User: The target is a STAS domain-containing protein from Pseudomonadota: MIEREGNLLYVSGALTMETVAALRDLDVSVDETSALVIDLAKVETVDSAAVGLLLAWLRQAQERGMTLSYTNLPSNLVSLAQMYGVAELLPV

The starting nanobody, numbered sequentially along the chain, is: QLQLVESGGGLVQAGGSMRLSCAASGTDIFGIMGWHRQAPGKQRELVAKIFGERTSYDDSVKGRFTISRDNTKNTVYLQMNSLKVEDTAVYYCAAISLEDFDHTYWGQGTQVTVSS

The two are predicted to dock like this:
């Protein structure tokens, strides 16, 4: 589930193979100067699809000329990103 | 069918520069691309990764090597400056789709030889 508050997106619940399809399209922007912060503090369950979703959202933001960052990554998500060798590619 | 083709390798003197290219064909859905290298008698090791505008480098090449990407040509480059004899290796292009992190696609490799 995603709740928006201006340029802040609050993500909660599960980010798994079963849930990410509904979340794939990043459906927020502020006009031509957009900077988006995605807060992951309330994400509870993750699998490899979560890492893929974060990278897909980063690609979408870059295609739109937006600045994207992630904050409050839960430790299980950080561990997965490290295991796949992509943690350094995430804008934290 | 996905194919990765490296080019640009060869012989170079220490302190010199060289640019490797990796052309991807068969699909344009690549997420993460990168370069690995394998020196004789050693295991293949990561050199650099790129995703969009974000990059990551092995400590041994930071400040000397630059990975870049040309999306219009579906090509990734590795610019190697201040080359050292220990950079001698076969360099491999690698790609990982965002949908399957367990599978890495590899090119055939290009030899880089740095002479002193």

Expert: All structures and binding outcomes here are computed predictions, not laboratory measurements.

User: The binder's Phe101, in CDR3, rests against the target's Val51, Gly52, Leu55 and Tyr84. Is the F101H variant expected to bind less well than the starting design?

Expert: Yes, much weaker binding is predicted, and no reliable bound arrangement emerges. Histidine is smaller and more polar, so it probably covers this largely nonpolar patch poorly in this design. The start remains the running best.

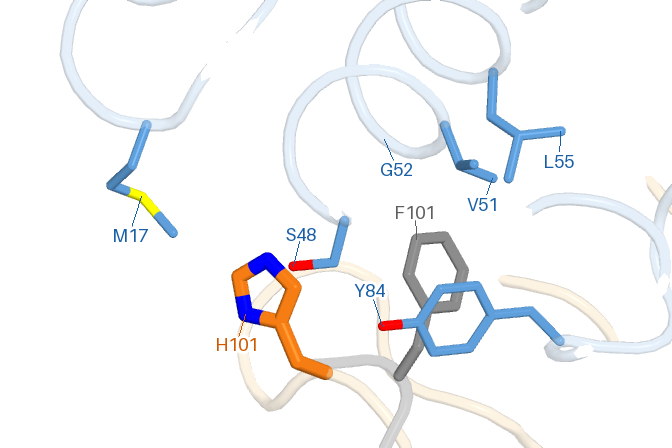
F101H, with the old side chain gray, the new one orange, and target Val51, Gly52, Leu55 and Tyr84 blue. The close-ups each come from a single predicted structure, whose polar contacts are dashed; the discussion ignores those that don't recur across predictions.

User: If we swap in F101Y at that same patch, does the binder hold on any differently?

Expert: Yes, it is predicted to lose much of its hold. The binder again finds no convincing placement. Tyrosine keeps the ring, which suggests that its added hydroxyl is hard to accommodate.

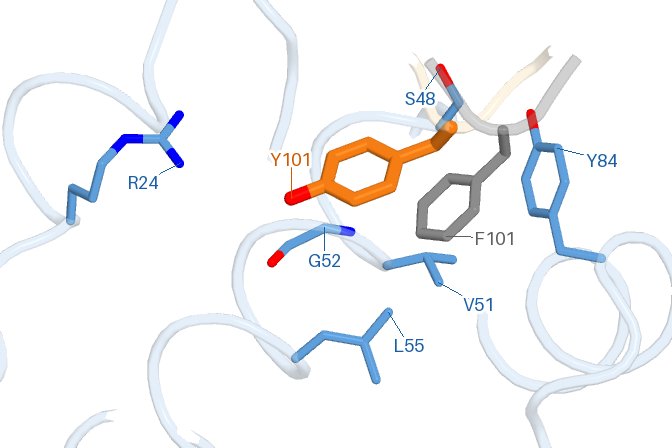
F101Y beside target Ser48, Val51, Gly52, Leu55 and Tyr84.

User: The binder's Phe51, in CDR2, lies against target Leu55, Leu58 and Arg59. Following F51V, how does binding compare with the running best?

Expert: It is predicted to be far worse, with no dependable complex. Valine is probably too short to cover the stretch of helix that the ring spans.

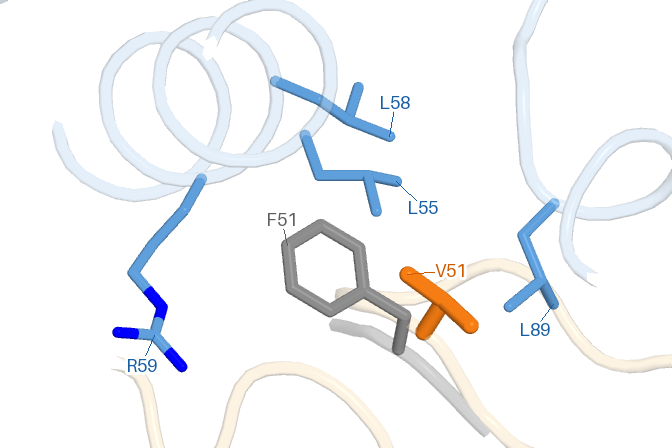
F51V overlaid on the earlier pose, with target Leu55, Leu58 and Arg59.

User: The binder's Gly52, also in CDR2, only grazes target Gln62. Does G52T hurt binding?

Expert: No, it is predicted to help. Thr52 meets target Arg59 and Gln62 and hydrogen-bonds to the latter, while the binder's Glu53 gains its own packing and hydrogen bond with Gln62. A side chain here probably fills a gap and may steady the loop. G52T is carried forward.

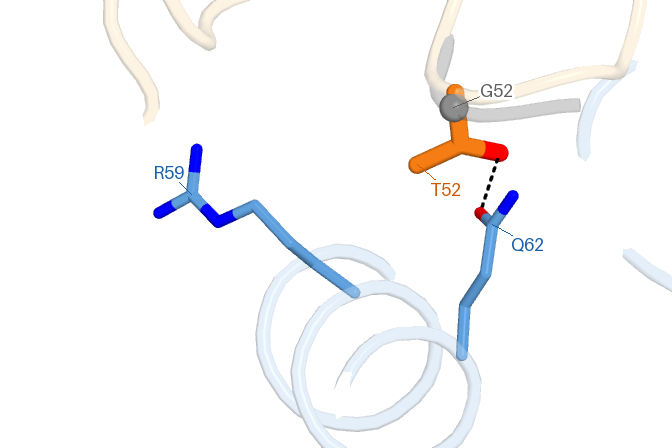
G52T beside target Arg59 and Gln62.

User: The binder's Ser56, in CDR2, touches and hydrogen-bonds to target Glu88. Is binding diminished in the S56Y variant?

Expert: No, predicted binding is about the same. Tyr56 lies against Glu88 without the hydrogen bond, and the binder's Lys49 gains a salt bridge to that glutamate. The loss and gain may cancel, and the running best keeps serine.

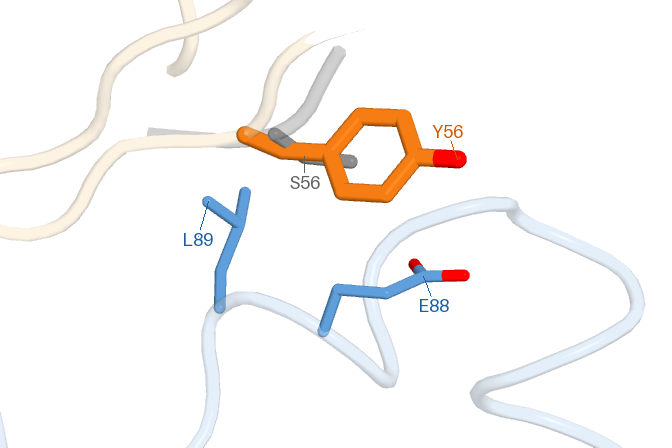
S56Y beside target Glu88 and Leu89.

User: The binder's Ile32, in CDR1, nestles against target Val86 and Leu89. Is weaker binding expected from I32T?

Expert: Yes, far weaker binding is predicted, and the binder cannot be placed with confidence. Threonine shortens the side chain and brings a hydroxyl to two hydrophobic neighbours, likely giving up water without finding a partner.

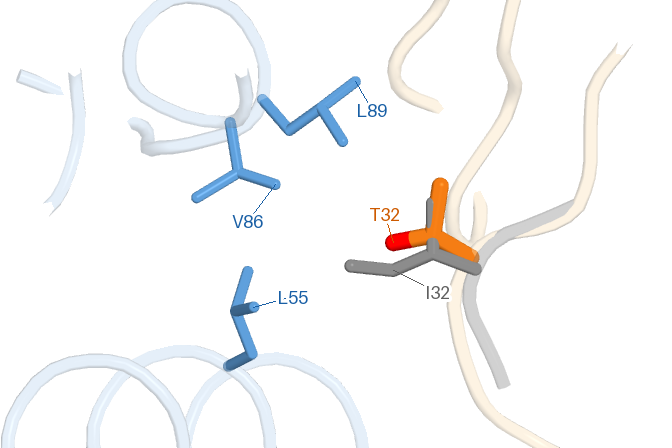
I32T overlaid on the earlier pose, with target Leu55, Val86 and Leu89.

User: In CDR2, Thr52 contacts target Arg59 and Gln62, and Ser56 contacts target Glu88. In CDR3, Leu98 meets target Leu55 and Ala56, and Asp102 skims target Tyr84. If we swap in T52D+S56Y+L98M+D102E, does the binder hold on differently?

Expert: Yes, it is predicted to hold on better, and all four substitutions enter the running best. Asp52 forms a salt bridge with target Arg59, and the longer Glu102 reaches target Tyr84 for packing and a hydrogen bond. Tyr56 and Met98 keep their predecessors' neighbours, and the binder's Lys49 pairs with target Glu88. Against that, the binder's Arg54 loses its hydrogen bond to the target's Leu90 backbone, and framework Arg69 comes near the like-charged target Arg59. The new polar contacts plausibly outweigh these costs, but this trial cannot credit any one substitution.

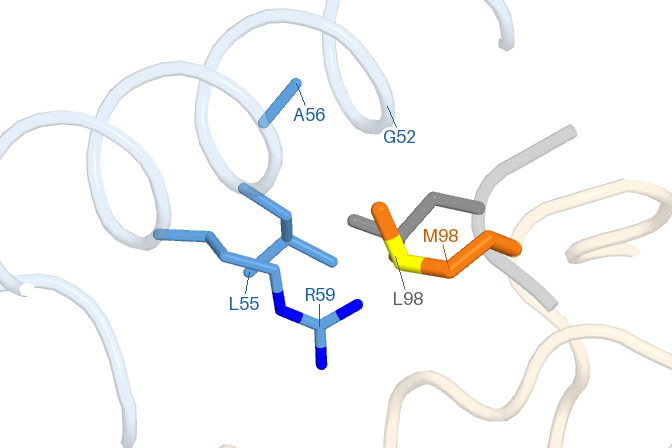
L98M beside target Gly52, Leu55, Ala56 and Arg59.

User: The binder's Phe30, in CDR1, hydrogen-bonds through its backbone to target Arg59. Following F30L, how does binding compare with the running best?

Expert: It is computed to be better, so Leu30 is kept. The backbone bond persists. Elsewhere, the binder's Glu102 gains packing and a hydrogen bond with target Ser48, while Phe101 loses touch with target Gly52. The effect is probably indirect, since the leucine's own contacts do not explain it.

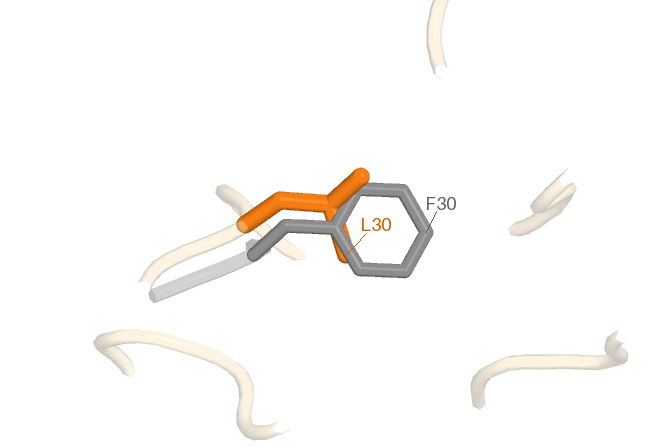
F30L, with no target residue near enough to draw.

User: The binder's Lys49 engages target Gly85, Glu88 and Leu89, Asp52 pairs with target Arg59, Tyr56 touches target Glu88, and Phe101 covers target Val51, Leu55, Tyr84 and Val86. Does K49V+D52V+Y56K+F101V hurt binding?

Expert: Yes, it is predicted to hurt badly, and the set is dropped. Val49 retains only target Leu89, Val52 touches target Arg59 and Gln62, and Lys56 rests on target Glu88. Val101 meets target Ser48, Val51 and Tyr84, and the binder's Phe51 parts from target Arg59. Losing two salt bridges, a backbone hydrogen bond and a large ring could all matter, but their shares cannot be separated.

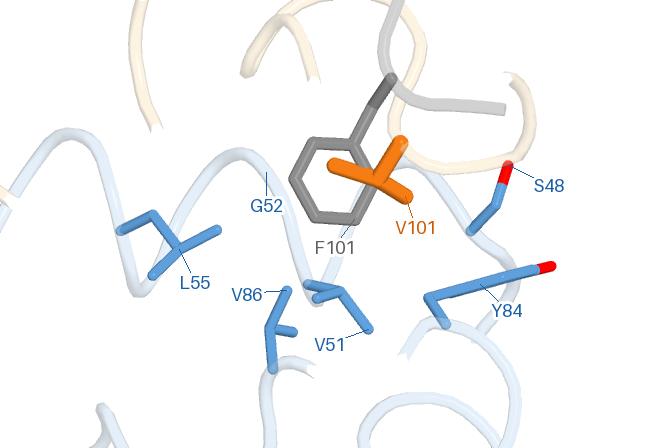
F101V beside target Ser48, Val51, Leu55, Tyr84 and Val86.

User: The binder's Phe51 sits on the target helix bearing Leu55, Leu58 and Arg59. Is binding diminished in the F51I variant?

Expert: Yes, predicted binding is greatly diminished, with no trustworthy placement. Since isoleucine fares like valine, being hydrophobic seems insufficient here. The ring's reach and flat shape probably matter.

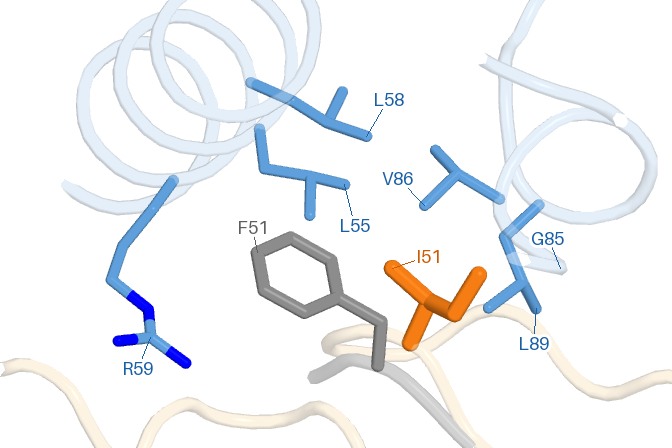
F51I overlaid on the earlier pose, with target Leu55, Leu58, Arg59 and Leu89.

User: The binder's Glu99, in CDR3, has no lasting target contact in the running best. Is the E99D variant expected to bind less well?

Expert: No, comparable binding is expected. Asp99 also lacks a steady partner, though the binder's Arg54 regains its bond to the target's Leu90 backbone. Shortening a free side chain while keeping its charge probably changes little. Glu99 stays.

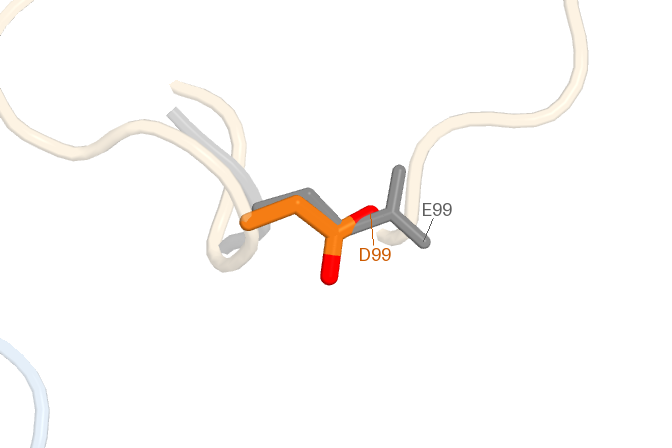
E99D, with no target residue near enough to draw.

User: The binder's Phe101 now contacts target Val51, Leu55, Tyr84 and Val86. If we swap F101H into this running best, does it hold on differently?

Expert: Yes, it is predicted to hold on better, and His101 is carried forward. It hydrogen-bonds to both the backbone and side chain of target Ser48 and lies against target Val51, Gly52 and Tyr84. The binder's Asp52 also settles against target Arg59 and Gln62, while Met98 leaves target Ala56.

The same substitution is strongly disfavored in the starting design. The intervening changes, perhaps including neighbouring Glu102, may position the loop so that histidine's polar atoms find partners.

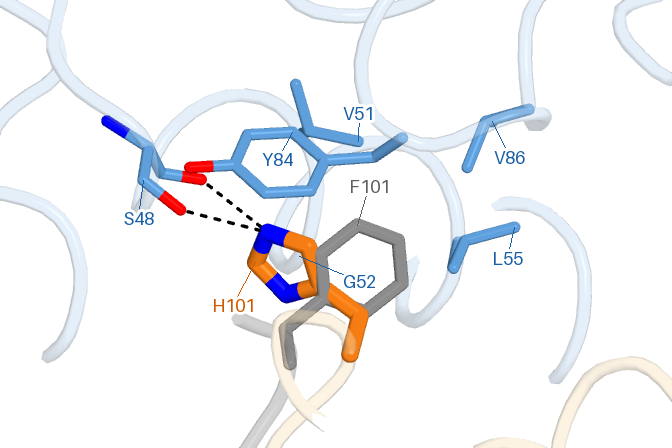
F101H beside target Ser48, Val51, Gly52 and Tyr84.

User: The binder's Ile29, in CDR1, just brushes target Arg59. Following I29V, how does binding compare with the running best?

Expert: It is expected to be comparable. Val29 makes the same marginal contact, so the missing carbon probably contributes little. Ile29 is retained.

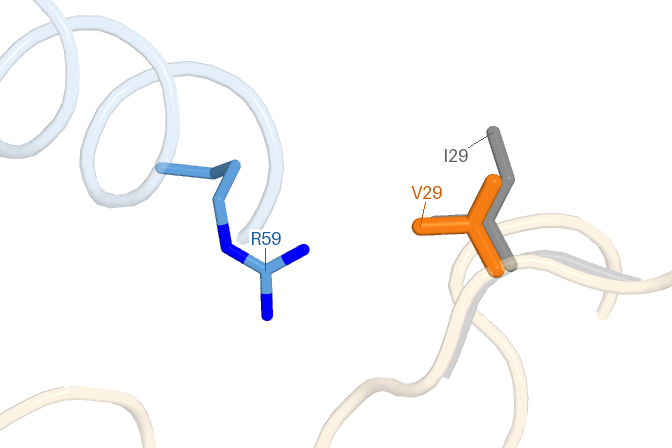
I29V beside target Arg59.

User: The binder's Asp52 lies against target Arg59 and Gln62, forming a salt bridge with the arginine. Does D52G hurt binding?

Expert: Yes, modelled binding suffers greatly, so Asp52 stays. Glycine loses the salt bridge and scarcely reaches Gln62, and the binder's Leu30 and Met98 also lose their contacts with target Arg59. Aspartate may hold that arginine where several binder residues can use it. Together with G52T, this suggests that the position benefits from a small polar side chain.

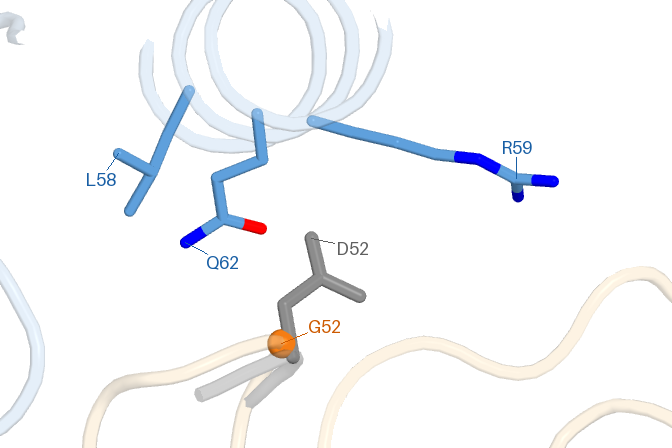
D52G beside target Leu58, Arg59 and Gln62.

User: The binder's Tyr56 leans on target Glu88. Is binding diminished in the Y56N variant?

Expert: Yes, it is predicted to fall sharply. Asn56 still touches Glu88, but the binder loses Asp52's packing with target Arg59, Arg54's bond to the target's Leu89 backbone and His101's bond to the target's Ser48 side chain. This suggests a wider shift. Size alone does not explain it, because serine matches tyrosine in an earlier design. Tyr56 stays.

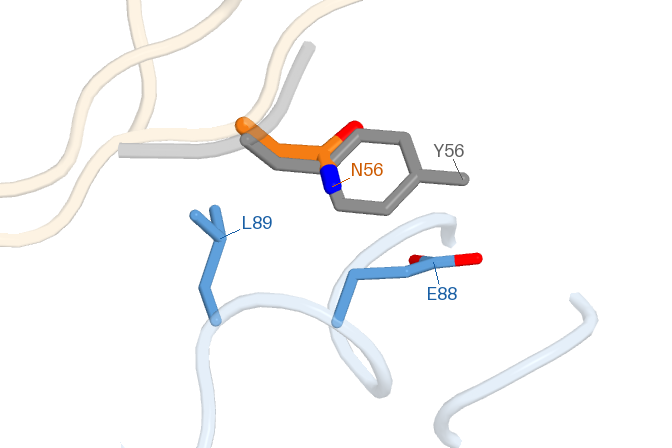
Y56N beside target Glu88 and Leu89.

User: The binder's Glu53, in CDR2, touches and hydrogen-bonds to target Gln62. Is the E53L variant expected to bind less well than the running best?

Expert: Yes, much weaker binding is predicted, and no credible complex forms. Leucine's side chain cannot hydrogen-bond to the glutamine, so a polar anchor is probably lost.

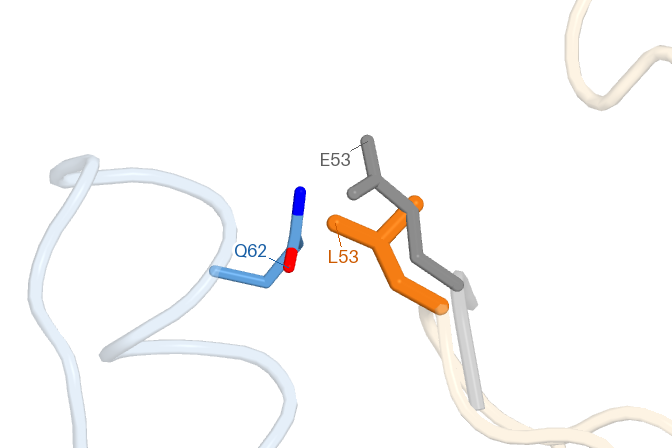
E53L overlaid on the earlier pose, with target Gln62.

User: The binder's Glu102 contacts target Ser48 and Tyr84, hydrogen-bonding to the serine. If we swap in E102M, does the binder hold on differently?

Expert: Yes, its predicted hold is far weaker. Met102 spreads across target Ser48, Val51, Gly52, Leu55 and Tyr84 but lacks the hydrogen bond, and the binder's Arg54 loses its bond to the target's Leu89 backbone. Broader nonpolar contact apparently cannot replace these directional links. Glu102 is kept.

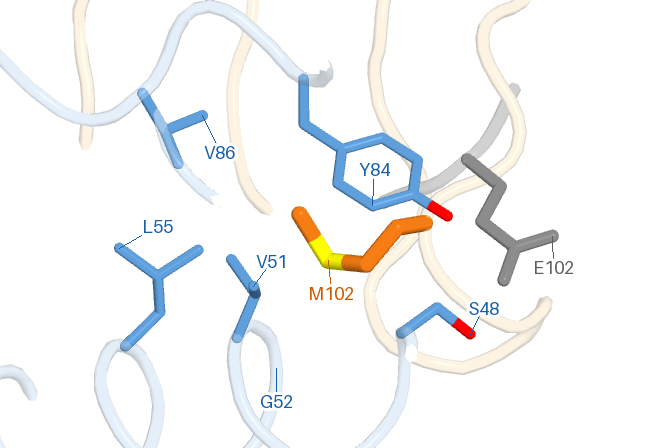
E102M beside target Ser48, Val51, Gly52, Leu55 and Tyr84.

User: The binder's Met98 lies along target Leu55 and Arg59. Following M98L, how does binding compare with the running best?

Expert: It is predicted to be far worse, although leucine is the original residue. Leu98 touches the same two neighbours, but the binder's His101 moves against target Ser48 and loses target Val51 and Tyr84. Flexible, unbranched methionine may let CDR3 seat the histidine better, and it stays.

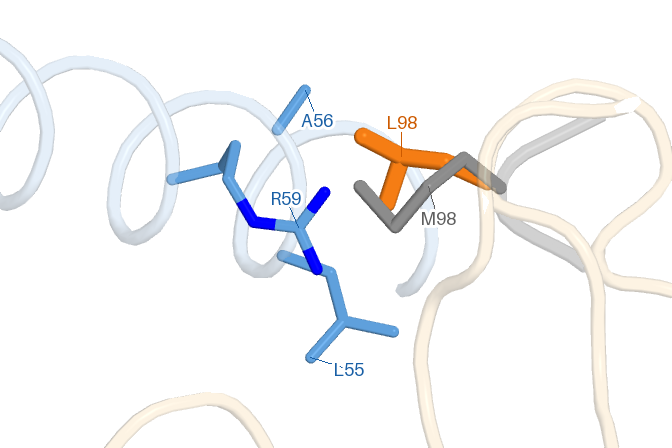
M98L beside target Leu55, Ala56 and Arg59.

User: Which design is best overall?

Expert: It carries F30L+G52D+S56Y+L98M+F101H+D102E and is predicted to bind far better than the start, with a confidently modelled interface: QLQLVESGGGLVQAGGSMRLSCAASGTDILGIMGWHRQAPGKQRELVAKIFDERTYYDDSVKGRFTISRDNTKNTVYLQMNSLKVEDTAVYYCAAISMEDHEHTYWGQGTQVTVSS

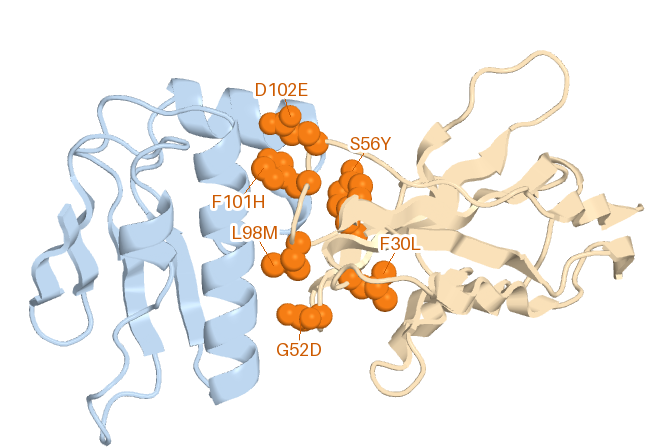
The whole final complex, with the target pale blue, the binder pale orange and side chains that differ from the start as orange spheres.

User: What does this target want from a binder?

Expert: The predictions favor a hydrophobic centre with polar partners around it. At the centre, they favor the binder's aromatic Phe51 against target Leu55, Leu58 and Arg59, nonpolar Ile32 against target Leu55, Val86 and Leu89, and flexible Met98 along target Leu55 and Arg59.

Around that, they favor acidic Asp52 and Glu53 facing target Arg59 and Gln62, and hydrogen-bonding His101 and Glu102 at target Ser48, with histidine favored only once other substitutions are in place. Tyr56 is preferred to asparagine beside target Glu88, and Leu30 seems to help indirectly. The binder's Lys49 and Arg54 bond to target Glu88 and the nearby backbone, though neither is tested alone. Binder positions 29 and 99 tolerate conservative changes.

The predictions disfavor valine or isoleucine at binder position 51, polar threonine at 32, glycine at 52, a return to leucine at 98, and trading the glutamates at 53 or 102 for nonpolar side chains, even where the replacement touches more of the target.